Researcher: The target is a DUF2922 domain-containing protein from Anaerosphaera, or possibly one domain of it, and the binder is a nanobody.

Target sequence: MENAKSLELELSDVNEKVLKLSMFDPKDDIAREDIVNFEQAIVSSNVFLGPTGNIKEVSKAYIKEINIKEIL

Starting nanobody: EVQLVESGGGLVQPGGSLRLSCAASGRTSNINAVGWFRQAPGKGRELVASINLRSGSTYYPDSVEGRFTISRDNAKRMVYLQMNSLRAEDTAVYYCAAIKIETEYDAYLYWGQGTQVTVSS

Predicted structure:
């Protein structure tokens, strides 16, 4: 199993239900501006519905990194 | 998982046209939406077109509306961006991006490598 790194975005819809959007192998220099720009794109375009309605915001953004050391 | 490959970029004079293609391969069955973004040097990625593959609804920001058209060919797993009346400010690397729904609560975002569009006289 390989080490994995992803950008995780929690997209909250108008009823506060969360869709988690994952992007693998994110660039190392992701800034707050990149998240804000993406949020505006998703909200403006309405390309993507959340679990119960339109996405209203990115409520959380974080890097998830998993490192696996095999013992056997 | 999903690979996206853009093509069709190049050098074009102001007022000219280009058609970009985004070819999707791999496990593409649950792709819900595709968008085209562009990035000029020193700037962030800007959405310039999107399409919801379930509803067919499209979106364009004011800066390109009337000039750019996104379209799809689901049988060929292709999404296109027709760019007309090109201007110098349209110069950028253009990326396609796809959102794949796995479950009601989980989705994945994929990006292509980008294709350069240069509008210069």
């Amino acid at each position: 199993m390989e080490n994995a790194k992803s950008l995780e975005l929690e997209l909250s819809d108008v009823n506060e239900k969360v869709l988690k959007l994952s992007m693998f192998d994110p660039k190392d220099d992701i800034a707050r501006e990149d998240i804000v720009n993406f949020e505006q794109a998703i909200v403006s375009s309405n390309v993507f519905l959340g679990p119960t309605g339109n996405i209203k915001e990115v409520s959380k953004a974080y890097i998830k990194e998993i490192n696996i050391k095999e013992i056997l | 998982e999903v690979q996206l490959v853009e093509s069709g970029g190049g050098l074009v004079q102001p007022g000219g046209s280009l058609r970009l293609s985004c070819a999707a391969s791999g496990r593409t069955s649950n792709i819900n939406a595709v968008g085209w973004f562009r990035q000029a040097p020193g700037k962030g990625r800007e959405l310039v077109a999107s399409i919801n593959l379930r509803s067919g609804s499209t979106y364009y920001p004011d800066s390109v509306e009337g000039r750019f058209t996104i379209s799809r060919d689901n049988a060929k797993r292709m999404v296109y961006l027709q760019m007309n009346s090109l201007r110098a400010e349209d110069t950028a690397v253009y990326y396609c991006a796809a959102i794949k729904i796995e479950t009601e609560y989980d989705a994945y975002l994929y990006w292509g490598q980008g294709t350069q569009v240069t509008v210069s006289s």

How does the starting design sit?

Modeller: Every structure and outcome here is computed, not measured. Numbering is sequential along each chain, not an antibody scheme.

CDR3 lies along a target strand, with its Y105, A107 and L109 forming backbone hydrogen bonds to the target's K20 and S22. Its side chains also cover nonpolar surface: I99 and I101 meet target F48, Y108 meets S22 and F24, and L109 meets L21, M23 and F38. In CDR2, S50 and N52 sit at the target's loop residue V47, while Y59 rests on the helical S44 and S45. From the framework, F37 and L47 contact target A41, and W111 contacts M23.

Researcher: With that as the reference, what does N32Q+I101L+L109I do?

Modeller: It is predicted to strengthen binding and becomes the reference. In CDR1, N32 only grazes target V47 and F48, whereas the longer Q32 settles against F48. In CDR3, L101 largely gives up that ring, and I109 keeps the leucine's contacts with target L21, S22, M23 and F38. Glutamine's reach may help, but no substitution can be credited individually.

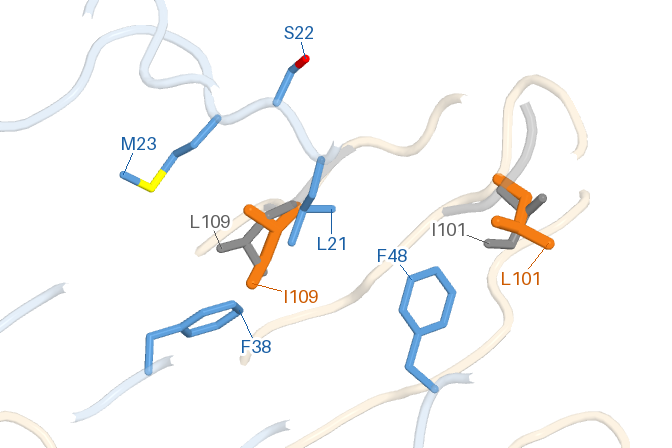
L109I and I101L are shown near target L21, M23, F38 and F48, with old side chains gray, new ones orange and target residues blue. The close-ups each come from a single predicted structure, whose polar contacts are dashed; the text follows the consensus of the predictions, so the two can differ.

Researcher: What about N52R in CDR2?

Modeller: Predicted binding is reduced. N52 lies against target V47 and hydrogen-bonds to its backbone. Arginine instead bonds to the backbone of target N46 and leans on L49. The short amide probably suits the distance to V47, which the longer side chain overshoots.

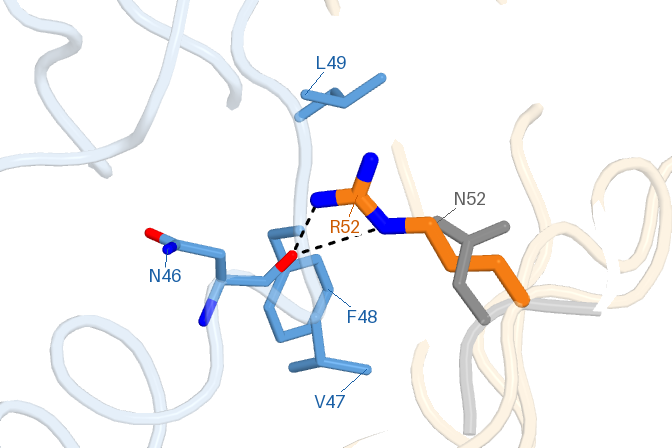
N52R is shown with target N46, V47, F48 and L49.

Researcher: How does I51T+D106R+A107S fare?

Modeller: It is predicted to weaken binding. In CDR2, T51 loses a marginal contact with target V47. In CDR3, D106 hardly engages the target, while R106 forms a salt bridge with E8 and a hydrogen bond to S22, but also approaches the positively charged K20. S107 preserves the backbone bonds to the strand. Charge repulsion might offset the new interactions, though either of the other substitutions could be responsible.

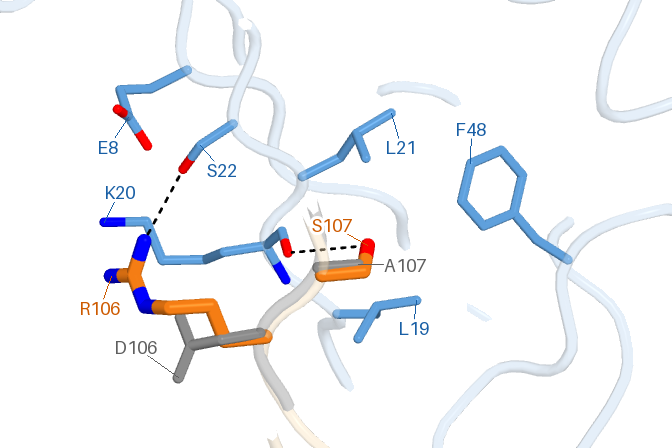
A107S and D106R are shown near target E8, L19, K20 and S22.

Researcher: And S50P+D106S+A107L?

Modeller: That brings a large predicted loss, with no reliable docking arrangement. In the reference, S50 and D106 have only glancing contacts, while A107 pairs with target K20 and S22. Proline could distort the CDR2 strand, or leucine could crowd the pairing, but these possibilities can't be separated.

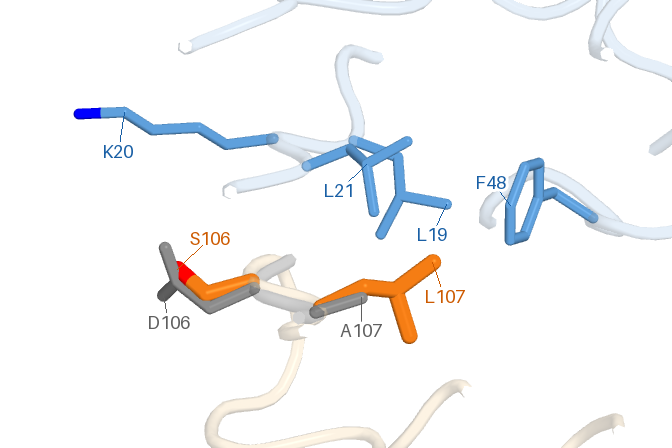
A107L and D106S are shown with target L19, K20, L21 and F48.

Researcher: What happens with I99H in CDR3?

Modeller: It is predicted to destabilize the complex severely. I99 rests against target F48, and with histidine the model can't place the nanobody with confidence. A flat, polar ring is probably a poor replacement for a branched hydrocarbon on this hydrophobic patch.

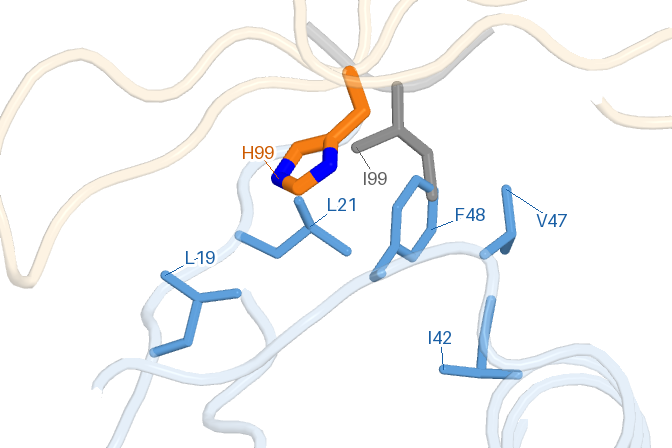
I99H is shown with target L19, L21, I42, V47 and F48.

Researcher: How about I99L+Y105L+D106E, all in CDR3?

Modeller: This candidate is predicted to be harmful. L99 still meets target F48, L105 keeps the backbone bond to K20 and the contact with P51, and E106 stays as peripheral as the aspartate. With the same partners throughout, the contacts don't explain the loss.

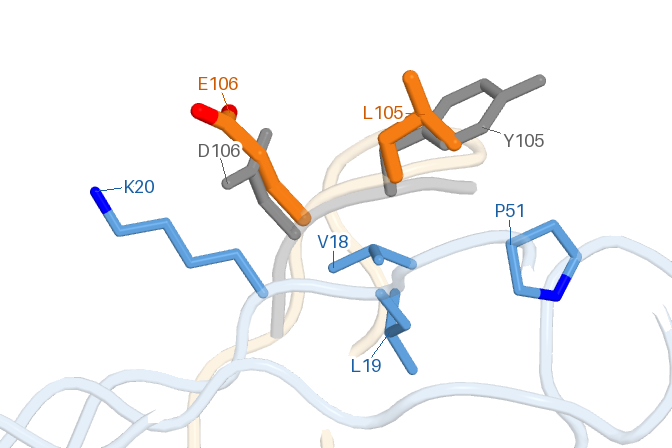
Y105L and D106E are shown with target V18, L19, K20 and P51.

Researcher: What does Y108I do in the same loop?

Modeller: Predicted binding is improved, and this candidate becomes the reference. Tyrosine touches target S22 and F24, whereas isoleucine touches just F24. Its branching at the beta carbon favors an extended backbone, which may support the strand pairing on either side while keeping a hydrophobic contact with the ring.

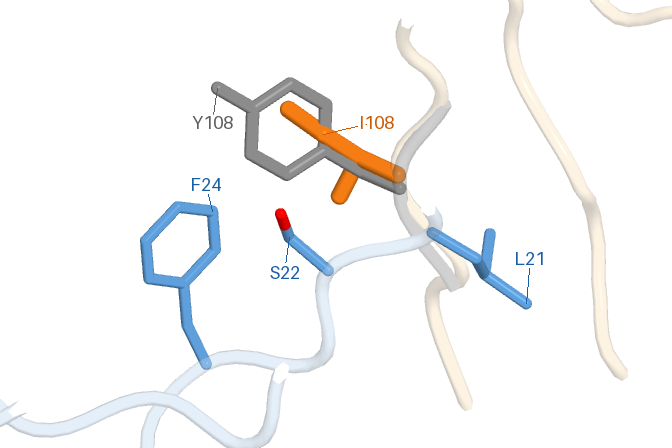
Y108I is shown with target L21, S22 and F24.

Researcher: What is the effect of A33R in CDR1?

Modeller: Predicted binding drops sharply. A33 sits against target F48, but arginine moves to V47 and hydrogen-bonds to its backbone. The binder's N52 loses its own bond to that residue, its L47 leaves target A41, and its Y59 shifts from target S44 to V47. The long side chain seems to displace a whole side of the interface.

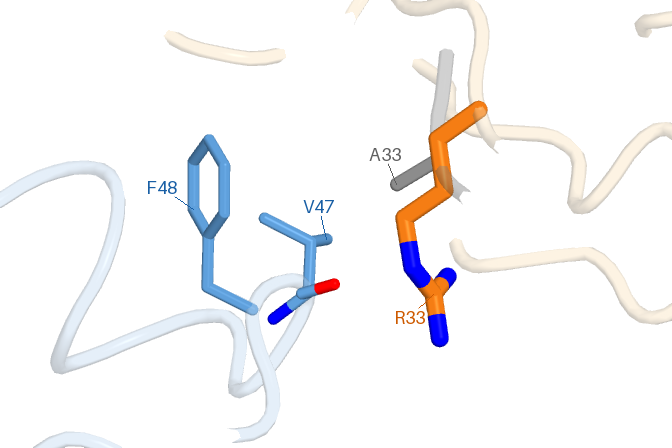
A33R is shown with target V47 and F48.

Researcher: And A107I in CDR3?

Modeller: It is predicted to be very harmful, leaving no trustworthy model of the complex. A107 tucks against target L19 while its backbone bonds to K20 and S22. There is probably little room for a larger side chain where the strands meet, which also fits the earlier candidate containing leucine here.

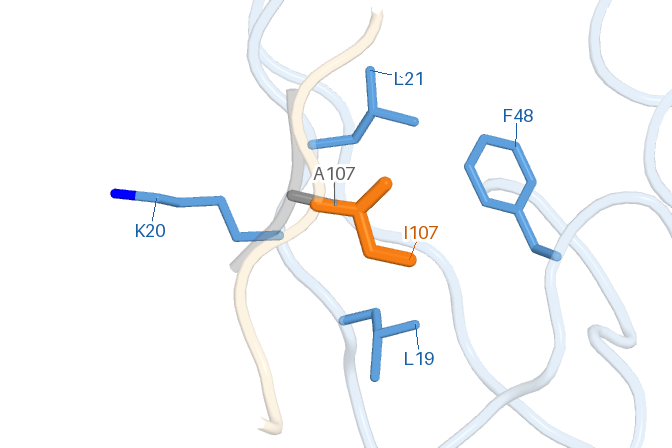
A107I is shown with target L19, K20, L21 and F48.

Researcher: What about Q32F+S50F+N52L?

Modeller: The predicted loss is large, and the nanobody's placement becomes uncertain. In the reference, Q32 contacts target F48 and bonds to the backbone of L49, S50 lies against V47, and N52 bonds to V47's backbone. The replacement side chains can't form those hydrogen bonds, and they add bulk. Either effect could matter, since even a hydrophobic loop has polar backbone groups to satisfy.

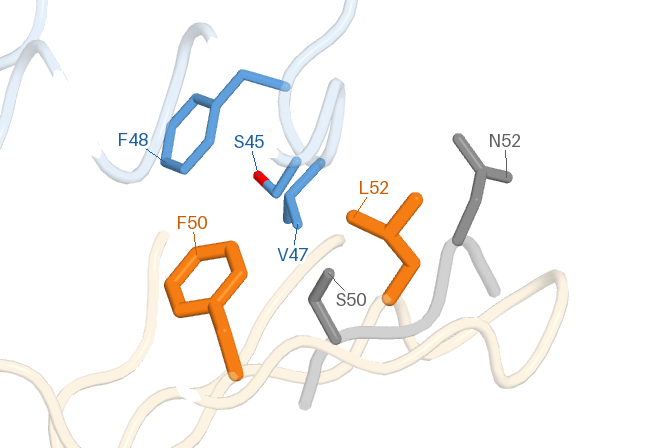
S50F and N52L are shown with target S45, V47 and F48.

Researcher: How does I51V+I99F compare with the reference?

Modeller: It is predicted to weaken binding. V51 drops the faint contact with target V47, and F99 meets F48 as isoleucine does. An aromatic ring may fit that patch less well, or valine may support CDR2 less well, but the contacts don't settle it.

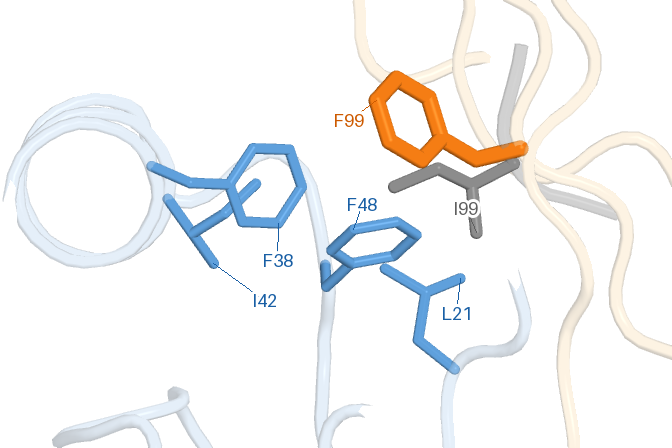
I99F is shown with target L21, F38, I42 and F48.

Researcher: And I51A+I108V?

Modeller: Predicted binding is reduced. A51 still brushes target V47, and V108 still contacts F24, so the partners offer no explanation. Both side chains shrink, which could loosen packing within the nanobody or against the target's ring.

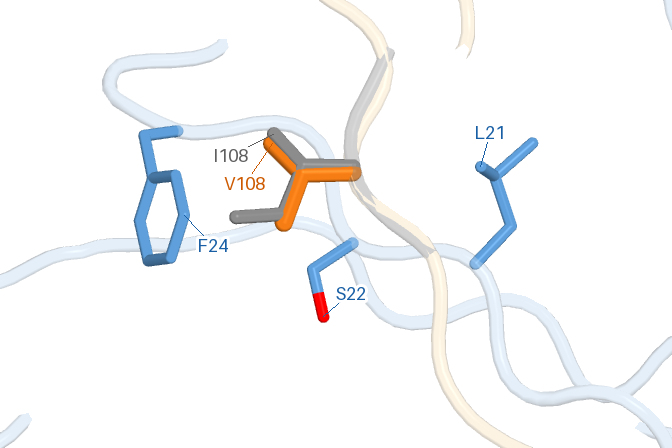
I108V is shown with target L21, S22 and F24.

Researcher: What does I51P do?

Modeller: It is predicted to destabilize the complex greatly. Position 51 remains at the fringe of target V47, but the binder's A33 leaves target F48, its L47 leaves A41, and its N52 loses the bond to V47. Its R54 picks up target L49 instead. Isoleucine here probably supports the shape of CDR2, consistent with the losses in candidates carrying threonine, valine or alanine.

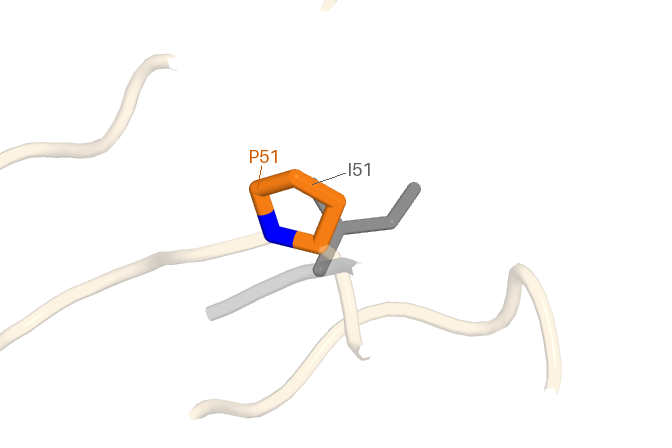
I51P is shown, with no target residue near enough to be drawn.

Researcher: What about S50K next door?

Modeller: Predicted binding is much reduced, and no dependable arrangement emerges. Serine fits against target V47, near where the helix gives way to the loop. Lysine is long and positively charged, and probably can't be accommodated in that space.

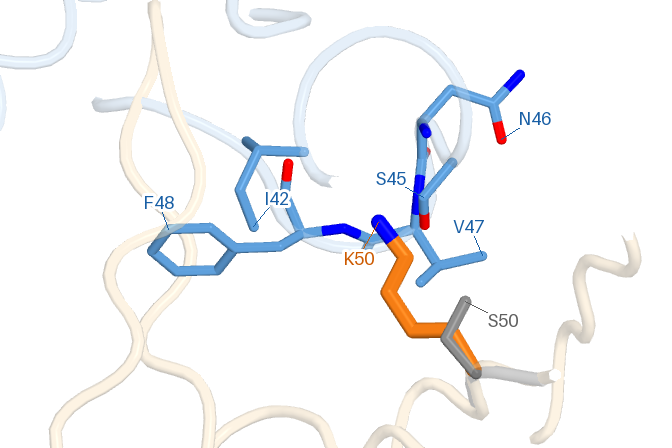
S50K is laid onto the earlier design's pose, with target I42, S45, N46, V47 and F48.

Researcher: And S50Y?

Modeller: It is predicted to weaken binding substantially. Tyrosine keeps serine's contact with target V47 and also reaches F48, but the binder's A33 loses F48 and its A107 loses target L19. The ring seems to act as a wedge, making its own contact at the expense of others.

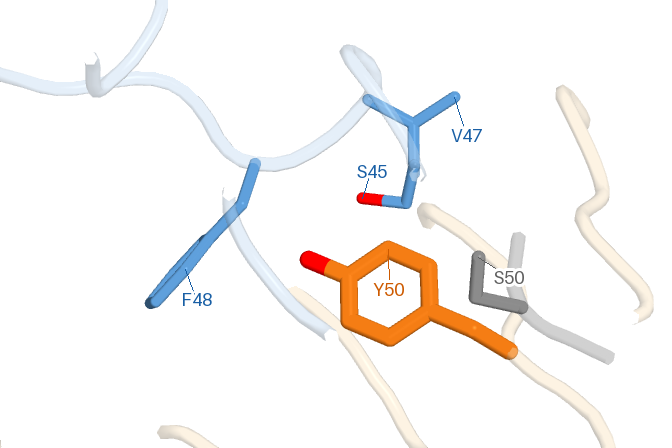
S50Y is shown with target S45, V47 and F48.

Researcher: How does E104D+I108P fare in CDR3?

Modeller: It gives a large predicted loss, without a credible bound arrangement. In the reference, E104 only skims target L19 and P51, while I108 lies against F24. Proline would constrain the backbone between the strand-pairing residues A107 and I109, making it the likelier cause, though it isn't isolated.

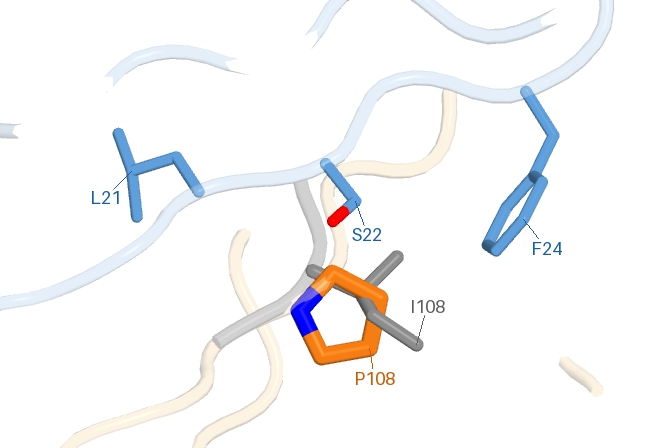
I108P is shown with target L21, S22 and F24.

Researcher: What happens with S50D+T58I in CDR2?

Modeller: The pair is predicted to stabilize the complex and becomes the reference. D50 keeps the contact with target V47 and adds a hydrogen bond to S45. I58, like the threonine, scarcely reaches V47. Aspartate may be short enough to fit while accepting a bond from the serine, but a contribution from I58 can't be excluded.

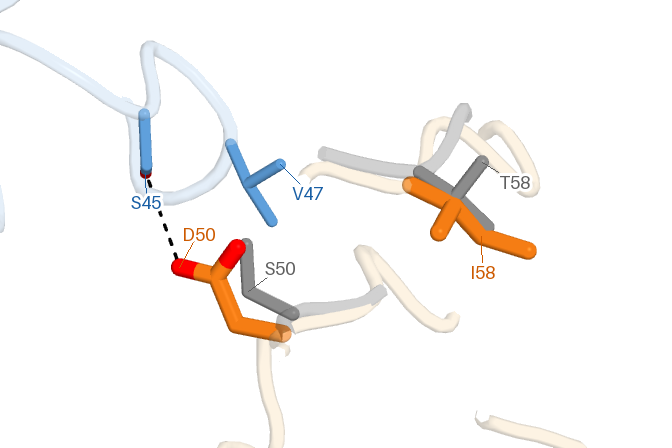
S50D and T58I are shown with target S45 and V47.

Researcher: Which design is best overall?

Modeller: The one carrying N32Q+S50D+T58I+I101L+Y108I+L109I. Its predicted binding is far better than the starting design's, and its interface is modelled with confidence.

Final nanobody: EVQLVESGGGLVQPGGSLRLSCAASGRTSNIQAVGWFRQAPGKGRELVADINLRSGSIYYPDSVEGRFTISRDNAKRMVYLQMNSLRAEDTAVYYCAAIKLETEYDAIIYWGQGTQVTVSS

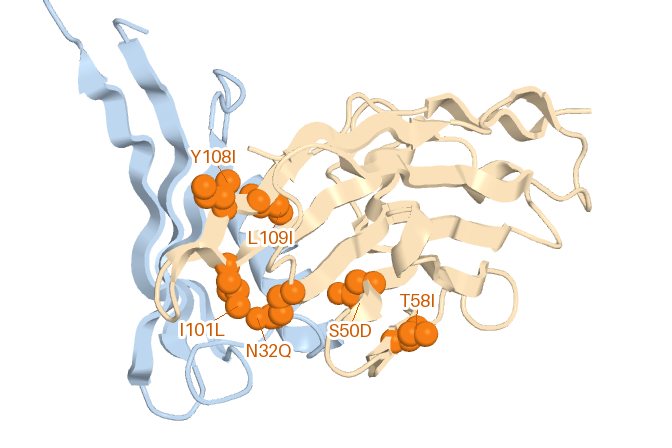
The final complex is shown with the target pale blue, the binder pale orange and the side chains that differ from the start as orange spheres.

Researcher: So what does this target want from a binder?

Modeller: The predictions favor a CDR3 that pairs with the target strand at K20 and S22, through the backbone of binder positions 105, 107 and 109. That goes with a small alanine at 107, isoleucine at 108 against target F24, and an aliphatic side chain at 109 against L21, M23 and F38.

Around target F48, they favor the binder's aliphatic I99, small A33 and Q32, whose amide can reach the backbone of target L49. At target S45 and V47, they favor short, polar side chains: D50 and N52, with I51 retained beside them. The binder's L47, Y59 and W111 complete the interface at target A41, S44 and S45, and M23, respectively, though none is varied here.

The predictions argue against long or bulky side chains at binder positions 33, 50, 52 and 107, histidine at 99, and proline at 51 and probably at 50 and 108. A new contact is of little use here if it displaces those that hold the strand and loop.